Researcher: The target is bS6, a protein of the small subunit of the bacterial ribosome, and the binder is a nanobody.

Target sequence: MNTYETVLIASSKLADNSVLDLQKKIETVLNKHQGKITQWDDWGNRKLSYKIKKENTGHYVCMNYTASPTVIRELEQSLKFNDDILKYLTIRLKGEKQ

Starting nanobody: QVQLVESGGGSVQAGGSLRLSCAASGNISSINVMGWFRQGPGKEREGVASIHLELGLIYYTDSVKGRFTISQDNAKNTIYLQMNSLKPEDTAMYFCAGARRFRPGLLPAGAVDYWGRGTQVTVSS

Here is the predicted structure of the unmutated complex.
Amino acid sequence: MNTYETVLIASSKLADNSVLDLQKKIETVLNKHQGKITQWDDWGNRKLSYKIKKENTGHYVCMNYTASPTVIRELEQSLKFNDDILKYLTIRLKGEKQ
Amino acid sequence: QVQLVESGGGSVQAGGSLRLSCAASGNISSINVMGWFRQGPGKEREGVASIHLELGLIYYTDSVKGRFTISQDNAKNTIYLQMNSLKPEDTAMYFCAGARRFRPGLLPAGAVDYWGRGTQVTVSS
């Protein structure tokens, strides 16, 4: 089990309940594989410095979570194929040698 | 490890322009936020501008909005600070900074993982 941080940029056109649904889907994937979300930071809508998928604004969420490396690939594939996700970026926090 | 090297400092008259560069080398894939700080004589180091390299967020301190522009090149291992309409109060040592973790807003000094050595900017009246 490793600790990760992922920033999601979702379409700013999503309703708030759609963001909650996204959180629940991610929790389900993680919990199925003995991971969990440890922090969910909703940064709200932010103006982008450049367009992503023709949008100038994105809804930013930063989450911290525990997962196995295998679950990370599954999670990121689900984000990649979600039309409401403009971009995502994941970093590993713990267990990493310097 | 990451090494940050600033360049482009110098002396200029008020109203002039300078462009700072910061080149990153080493394990640069671990850097997600870069920015510029400055420290004037007898003052604390303050954040000036920051850019999220992949995520497209840019922030400025209020005193430089509209005058300074932070940017990155296509390779994302170099950032720039274009400083226009310079004032004597902009005189400072300017430091490049890098951070691993994401956060909203201007990069605070406590969140910086890597510092450059600094480059001097002097603006005469």
């Amino acid at each position: 089990m490793n600790t990760y941080e992922t920033v999601l940029i979702a379409s700013s056109k999503l309703a708030d309940n759609s963001v909650l649904d996204l959180q629940k889907k991610i929790e389900t994937v993680l919990n199925k594989h003995q991971g969990k979300i440890t922090q969910w930071d909703d940064w709200g809508n932010r103006k982008l410095s450049y367009k992503i998928k023709k949008e100038n604004t994105g809804h930013y969420v930063c989450m911290n979570y525990t997962a196995s490396p295998t679950v990370i690939r599954e999670l990121e594939q689900s984000l990649k194929f979600n039309d409401d996700i403009l971009k995502y970026l994941t970093i590993r926090l713990k267990g990493e040698k310097q | 490890q990451v090494q940050l090297v600033e360049s482009g400092g110098g002396s200029v008259q008020a109203g002039g322009s300078l462009r700072l560069s910061c080149a990153a080398s080493g394990n640069i894939s671990s850097i997600n936020v870069m920015g510029w700080f400055r420290q004037g004589p007898g003052k604390e180091r303050e954040g000036v501008a920051s850019i999220h390299l992949e995520l497209g967020l840019i922030y400025y301190t209020d005193s430089v909005k509209g005058r300074f522009t932070i940017s990155q090149d296509n390779a994302k291992n170099t950032i720039y600070l274009q400083m226009n309409s310079l004032k004597p109060e902009d005189t400072a040592m300017y430091f490049c900074a890098g951070a691993r973790r994401f956060r909203p807003g201007l990069l605070p000094a406590g969140a910086v993982d890597y510092w450059g050595r600094g480059t001097q900017v002097t603006v005469s009246s």

Where do they meet?

Modeller: The site lies mostly on the target's beta strands, where Val7, Trp43, Tyr60, Leu89 and Ile91 offer nonpolar surface alongside the charged Glu5, Arg46 and Lys87. The nanobody reaches it mainly through its CDR2 and CDR3 loops. Residues are numbered sequentially along each chain, not by an antibody convention. All the structures and binding outcomes here are computed, and none is measured.

Researcher: With the starting nanobody as the running best, what does Ser29Asp/Asn32Ala/Ile58Leu/Arg101Ser do?

Modeller: Predicted binding is reduced. In the starting nanobody, Arg101 forms a salt bridge with target Glu5 and rests against Leu93, Asn32 grazes target Leu89 and Ile91, and Ser29 and Ile58 make no consistent contact. The mutant cannot be placed reliably, so its contacts are unknown. Losing the salt bridge is a plausible cause, but with four simultaneous mutations none can be singled out.

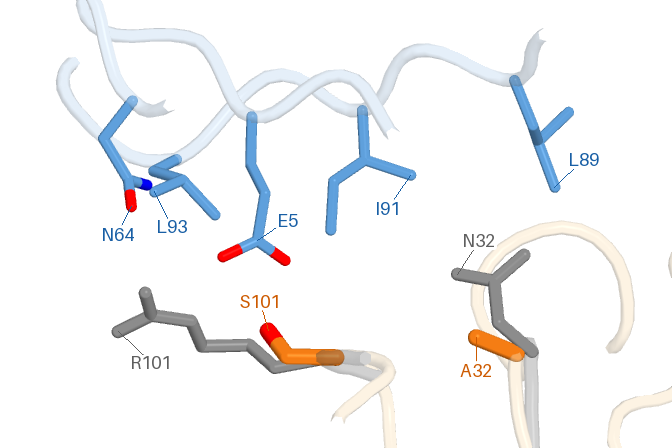
Arg101Ser and Asn32Ala overlaid on the earlier pose, with old side chains in gray, new ones in orange and target Glu5, Asn64, Leu89, Ile91 and Leu93 in blue. The close-ups each come from a single predicted structure, whose polar contacts are dashed; the description keeps to bonds found in a majority of the models.

Researcher: What about Leu55Gly, in CDR2?

Modeller: That mutant is less likely to bind, by the model. The leucine lies against target Val7 and Leu89 and makes a backbone hydrogen bond to Tyr60, whereas the glycine mutant has no dependable pose. Removing the side chain probably uncovers that hydrophobic patch and may also loosen the loop.

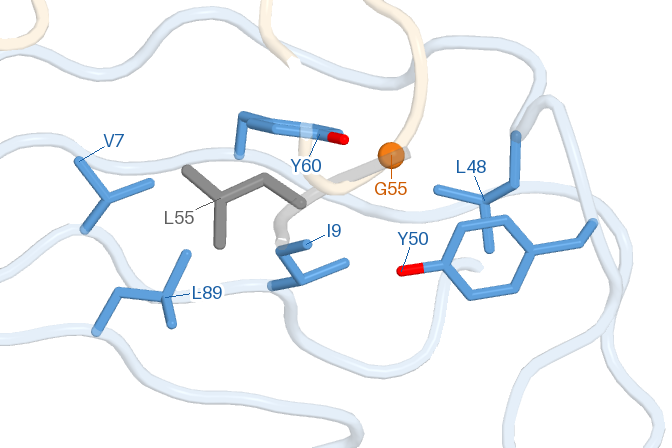
Leu55Gly with target residues including Val7, Tyr60 and Leu89.

Researcher: And Arg103Leu, in CDR3?

Modeller: Predicted binding is essentially unchanged, so the mutation is not kept. Arginine and leucine both only brush target Trp43, which suggests that the positive charge here contributes little.

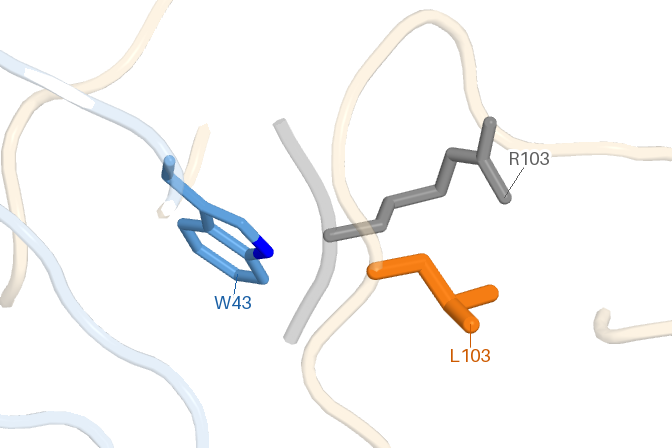
Arg103Leu beside target Trp43.

Researcher: How does Arg101Thr fare?

Modeller: It comes out behind in the prediction, with its position on the target uncertain. Threonine is short and neutral, so it cannot replace arginine's salt bridge to target Glu5 and is unlikely to reach Leu93 as well. This single mutation supports a role for the long, positive side chain.

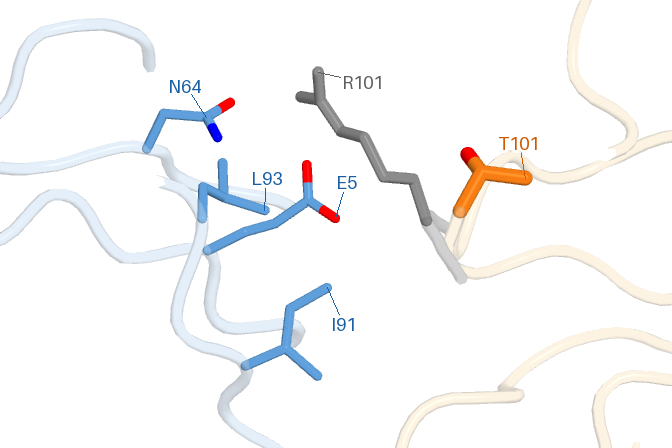
Arg101Thr overlaid on the earlier pose, with target Glu5, Asn64, Ile91 and Leu93.

Researcher: What happens with Asn32Met, in CDR1?

Modeller: Predicted binding is reduced. The asparagine has only glancing contact with target Leu89 and Ile91. Methionine might seem a good partner for those hydrophobic residues, yet no clear binding arrangement emerges. The contacts do not explain the loss.

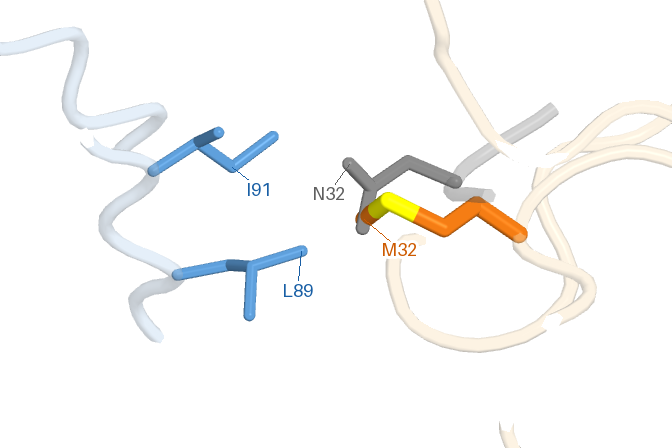
Asn32Met with target Leu89 and Ile91.

Researcher: What does Ser29Asp do by itself?

Modeller: It comes out about level in the prediction and is not adopted. Neither serine nor aspartate engages the target consistently. The earlier four-mutation loss therefore probably comes from the other changes or from their combination.

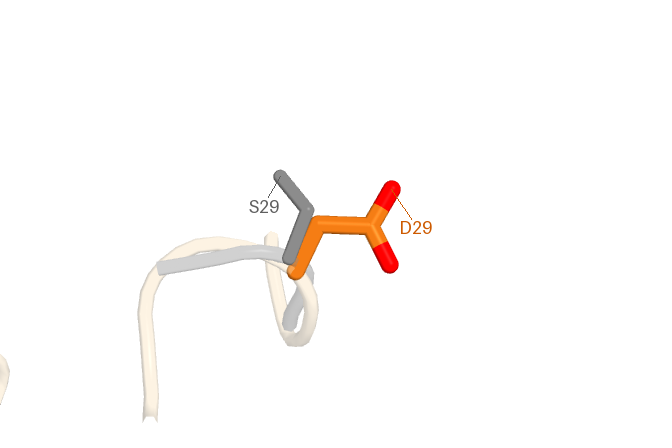
Ser29Asp, with no target residue near enough to be drawn.

Researcher: And His52Tyr, in CDR2?

Modeller: By the model, this mutant is less likely to bind. The histidine sits against target Trp43, and with tyrosine the nanobody has no well-defined placement. The larger ring may not fit the space beside the tryptophan, even though aromatic side chains often pair well.

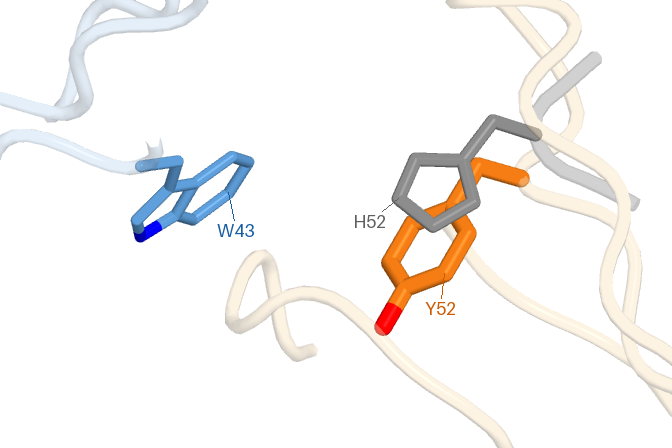
His52Tyr beside target Trp43.

Researcher: What about Arg103Ile?

Modeller: It falls behind in the prediction. Arginine's contact with target Trp43 is marginal, and the mutant's pose is unreliable, so the contacts offer little explanation. Since leucine is tolerated here, isoleucine's branching next to the backbone may suit the loop poorly.

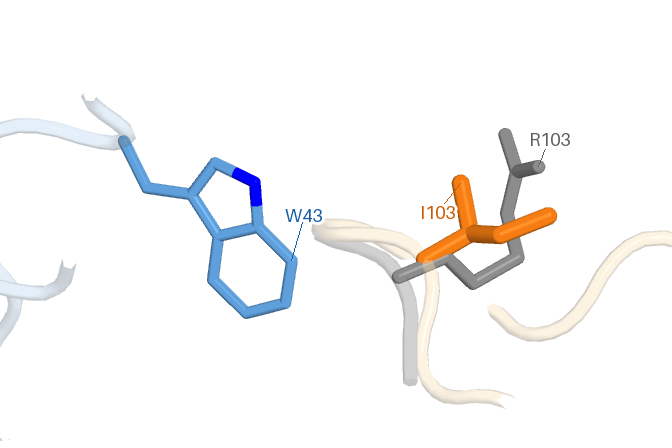
Arg103Ile overlaid on the earlier pose, beside target Trp43.

Researcher: How does Glu54Asp compare with the running best?

Modeller: Predicted binding is reduced, so the starting nanobody still leads. Its Glu54 makes backbone hydrogen bonds to target Tyr50 and Lys87, forms a salt bridge with Lys87 and leans on Leu89. The mutant's contacts cannot be read with confidence. Aspartate keeps the charge but is one carbon shorter, suggesting that reach or packing surface matters here.

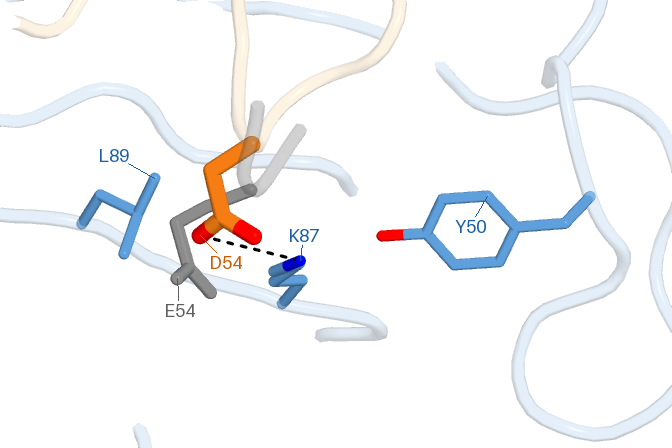
Glu54Asp with target Tyr50, Lys87 and Leu89.

Researcher: What does Ile28Thr/Glu54Phe/Leu55Phe/Arg100His do?

Modeller: Predicted binding is improved, and this mutant becomes the running best with all four mutations. Phe54 gives up the salt bridge and the hydrogen bond to target Tyr50, but keeps the backbone bond to Lys87 and lies against Lys87 and Leu89. Phe55 retains leucine's contacts with target Val7 and Leu89 and extends its packing to Ile9, Tyr60, Lys87 and Tyr88, though the backbone bond to Tyr60 goes.

Nanobody position 28 still has no stable contact, and position 100 still just skims target Ile91. Broader hydrophobic coverage by the two rings is the likeliest explanation, although no mutation is isolated.

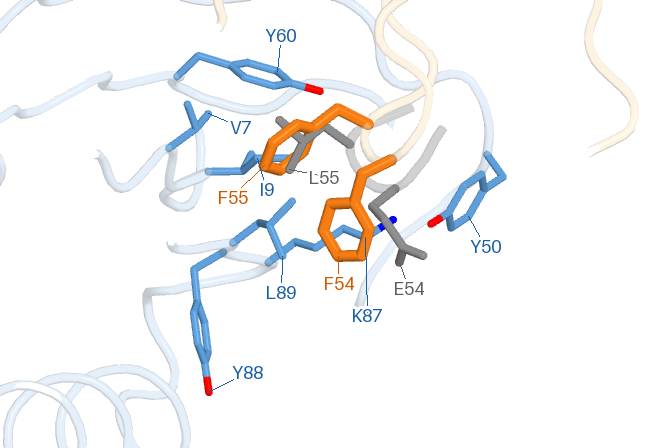
Leu55Phe and Glu54Phe with target Val7, Ile9, Tyr50, Tyr60, Lys87, Tyr88 and Leu89.

Researcher: On that background, what about Leu106Pro, in CDR3?

Modeller: The mutant comes out behind in the prediction and is set aside. Leu106 has no regular contact with the target, and the proline version cannot be positioned with any certainty. Proline restricts the backbone, so an indirect effect on the loop is possible, but no lost contact accounts for the result.

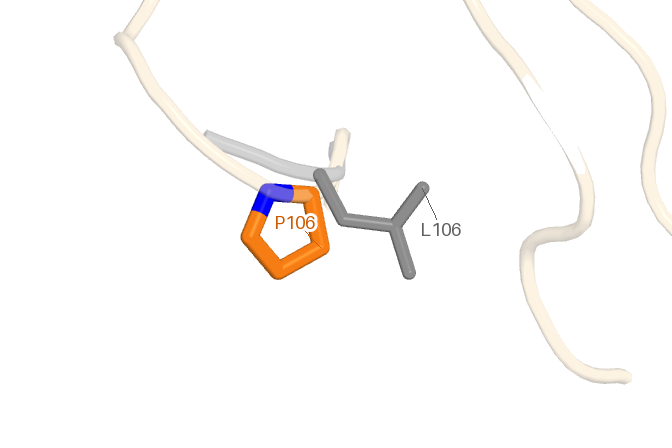
Leu106Pro, with no target residue within drawing distance.

Researcher: And Asn32Trp/Phe55Ser/His100Leu/Arg101Lys?

Modeller: Predicted binding is greatly reduced, and no trustworthy pose remains. The mutations replace Phe55, with its broad hydrophobic contact, and Arg101, which meets target Glu5 and Leu93. They also alter the light contacts of Asn32 with target Leu89 and Ile91, and of His100 with Ile91. The small, polar serine is a strong suspect, but any of the four could contribute.

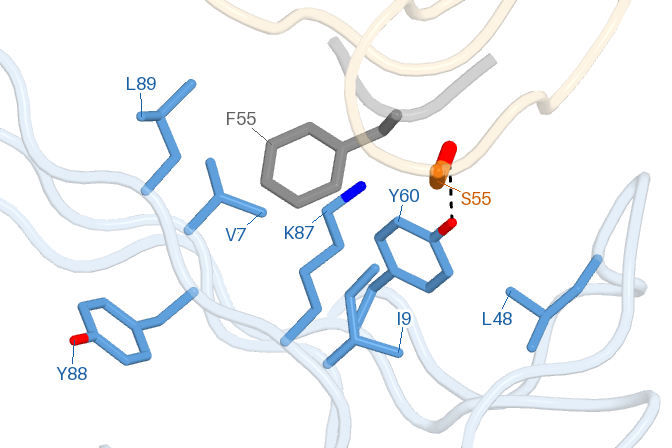
Phe55Ser with target residues including Val7, Ile9, Tyr60 and Leu89.

Researcher: What does Phe55Ile do alone?

Modeller: It makes the nanobody much less likely to bind, by the model. Phenylalanine spans target Val7, Ile9, Tyr60, Lys87, Tyr88 and Leu89, while isoleucine leaves the complex poorly defined. Hydrophobicity alone seems insufficient, and this patch probably favors the length and flat face of the ring.

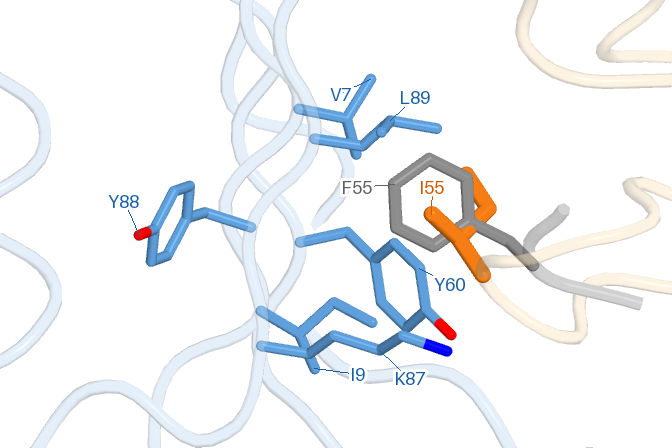
Phe55Ile with target Val7, Ile9, Tyr60, Lys87, Tyr88 and Leu89.

Researcher: How about His52Ile?

Modeller: It comes out far ahead in the prediction and becomes the running best. Like histidine, isoleucine rests against target Trp43, where a compact, nonpolar side chain may fit better than either histidine or tyrosine.

The interface also shifts elsewhere. Nanobody His100 now settles against target Ile91 and hydrogen bonds to the backbone of Arg92, while nanobody Tyr59 loses a hydrogen bond to target Arg46. Part of the gain may come from this readjustment.

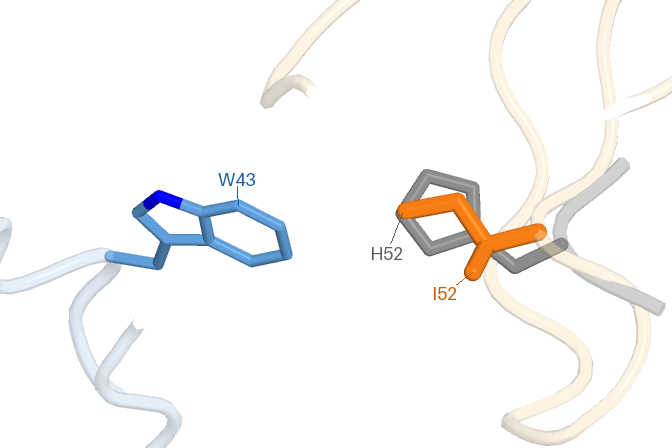
His52Ile beside target Trp43.

Researcher: What happens with Leu57Gly, in CDR2?

Modeller: Predicted binding is sharply reduced. Leu57 nestles against target Trp43, Arg46 and Tyr60, and the glycine mutant has no convincing placement. With no side chain, it presumably leaves those two aromatic residues and the arginine without a packing partner.

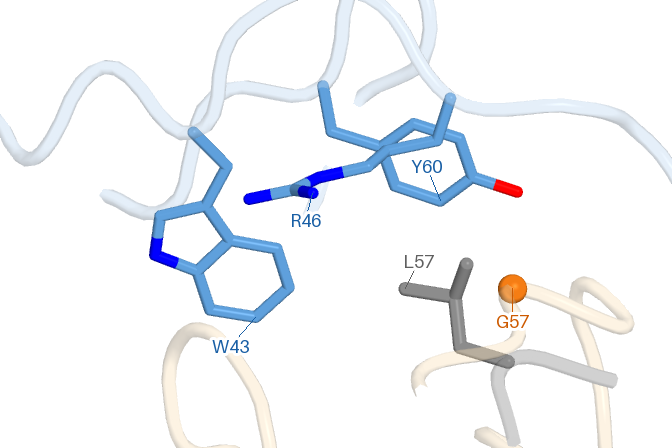
Leu57Gly with target Trp43, Arg46 and Tyr60.

Researcher: What does Leu106Pro do in the present running best?

Modeller: Here predicted binding is improved, and the proline is carried forward. Neither leucine nor proline holds a contact with the target, so direct interactions do not explain the gain. The only sequence difference from the earlier Leu106Pro mutant is isoleucine at nanobody position 52. The effect therefore appears to depend on the background, perhaps through the shape of CDR3.

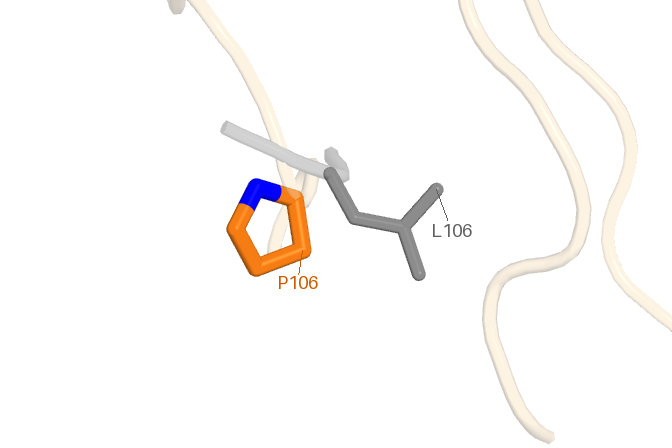
Leu106Pro, with no target residue close enough to show.

Researcher: And Leu57Ser?

Modeller: This mutant comes out far behind in the prediction. Serine makes a hydrogen bond to target Tyr60, but leucine's packing against Trp43, Arg46 and Tyr60 is gone. The new polar bond apparently cannot make up for the lost nonpolar contact.

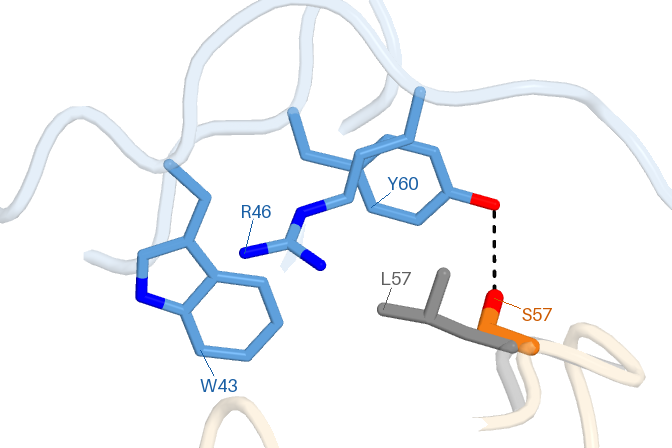
Leu57Ser with target Trp43, Arg46 and Tyr60.

Researcher: What about Ala111Ser, in CDR3?

Modeller: By the model, it is about as likely to bind as the running best, which keeps its alanine. Neither residue makes lasting contact with the target, consistent with an added hydroxyl mattering little here.

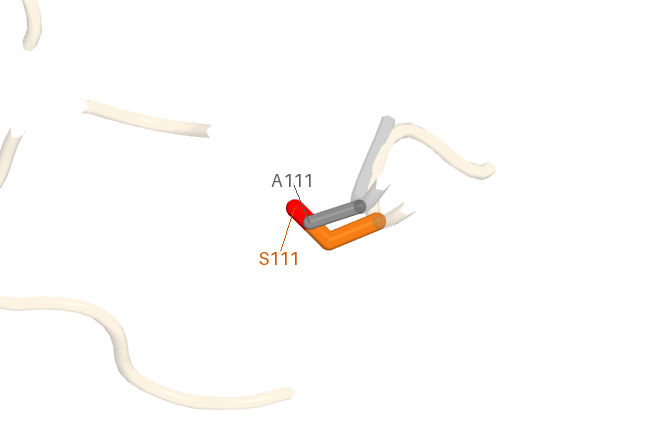
Ala111Ser, with no target residue near enough to appear.

Researcher: How does Leu57Val fare?

Modeller: Predicted binding is greatly reduced, and leucine stays. Valine still meets target Arg46 and Tyr60 but no longer reaches Trp43. It is hydrophobic too, only shorter and differently branched. Together with the glycine and serine mutants, this suggests that position 57 needs enough nonpolar length to reach the tryptophan.

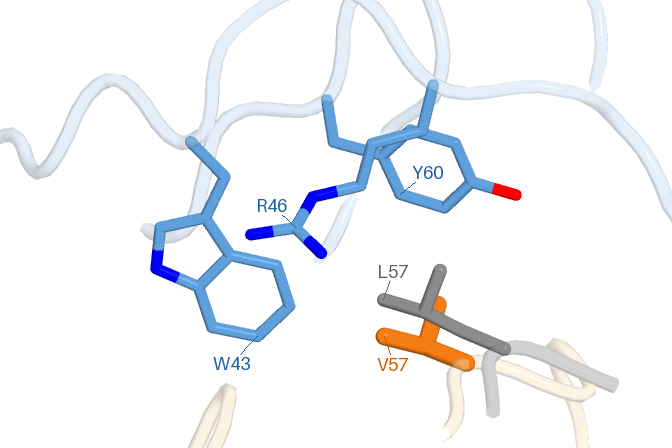
Leu57Val with target Trp43, Arg46 and Tyr60.

Researcher: Which design is best overall?

Modeller: The nanobody carrying Ile28Thr/His52Ile/Glu54Phe/Leu55Phe/Arg100His/Leu106Pro. By the model, it is much more likely to bind than the starting design, and its interface is predicted with confidence.

Final nanobody: QVQLVESGGGSVQAGGSLRLSCAASGNTSSINVMGWFRQGPGKEREGVASIILFFGLIYYTDSVKGRFTISQDNAKNTIYLQMNSLKPEDTAMYFCAGAHRFRPGPLPAGAVDYWGRGTQVTVSS

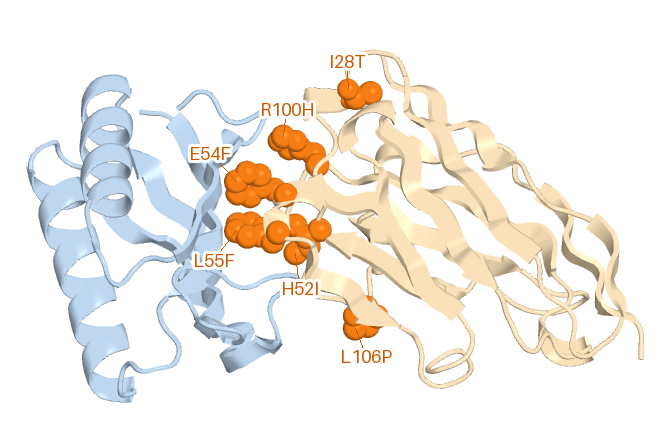
The whole final complex, with the target in pale blue, the nanobody in pale orange and the side chains that differ from the start as orange spheres.

Researcher: What does this target want from a binder?

Modeller: The predictions favor a hydrophobic CDR2 whose side chains closely match the shape of the strand surface. That means a compact isoleucine at 52 against target Trp43, a leucine at 57 spanning Trp43, Arg46 and Tyr60, and a phenylalanine at 55 covering the patch around Val7, Ile9 and Leu89. Phenylalanine at 54 fits against target Lys87 and Leu89 without a salt bridge, though its own contribution is not isolated.

In CDR3, they favor a long, positive arginine at 101 paired with target Glu5. His100 adds contact with target Ile91 and the Arg92 backbone. Nanobody Phe102 covers target Glu5, Val7, Leu89 and Ile91 and makes a backbone hydrogen bond to Glu5, while Pro104 lies against target Trp43, but neither position is tested by mutation. Proline at 106 is favored only with Ile52 present.

The predictions argue against shortening the side chains at 54, 55, 57 or 101, even when charge or hydrophobicity is preserved, and against trading the packing at 57 for a hydrogen bond. They also disfavor tyrosine at 52, methionine at 32 and isoleucine at 103.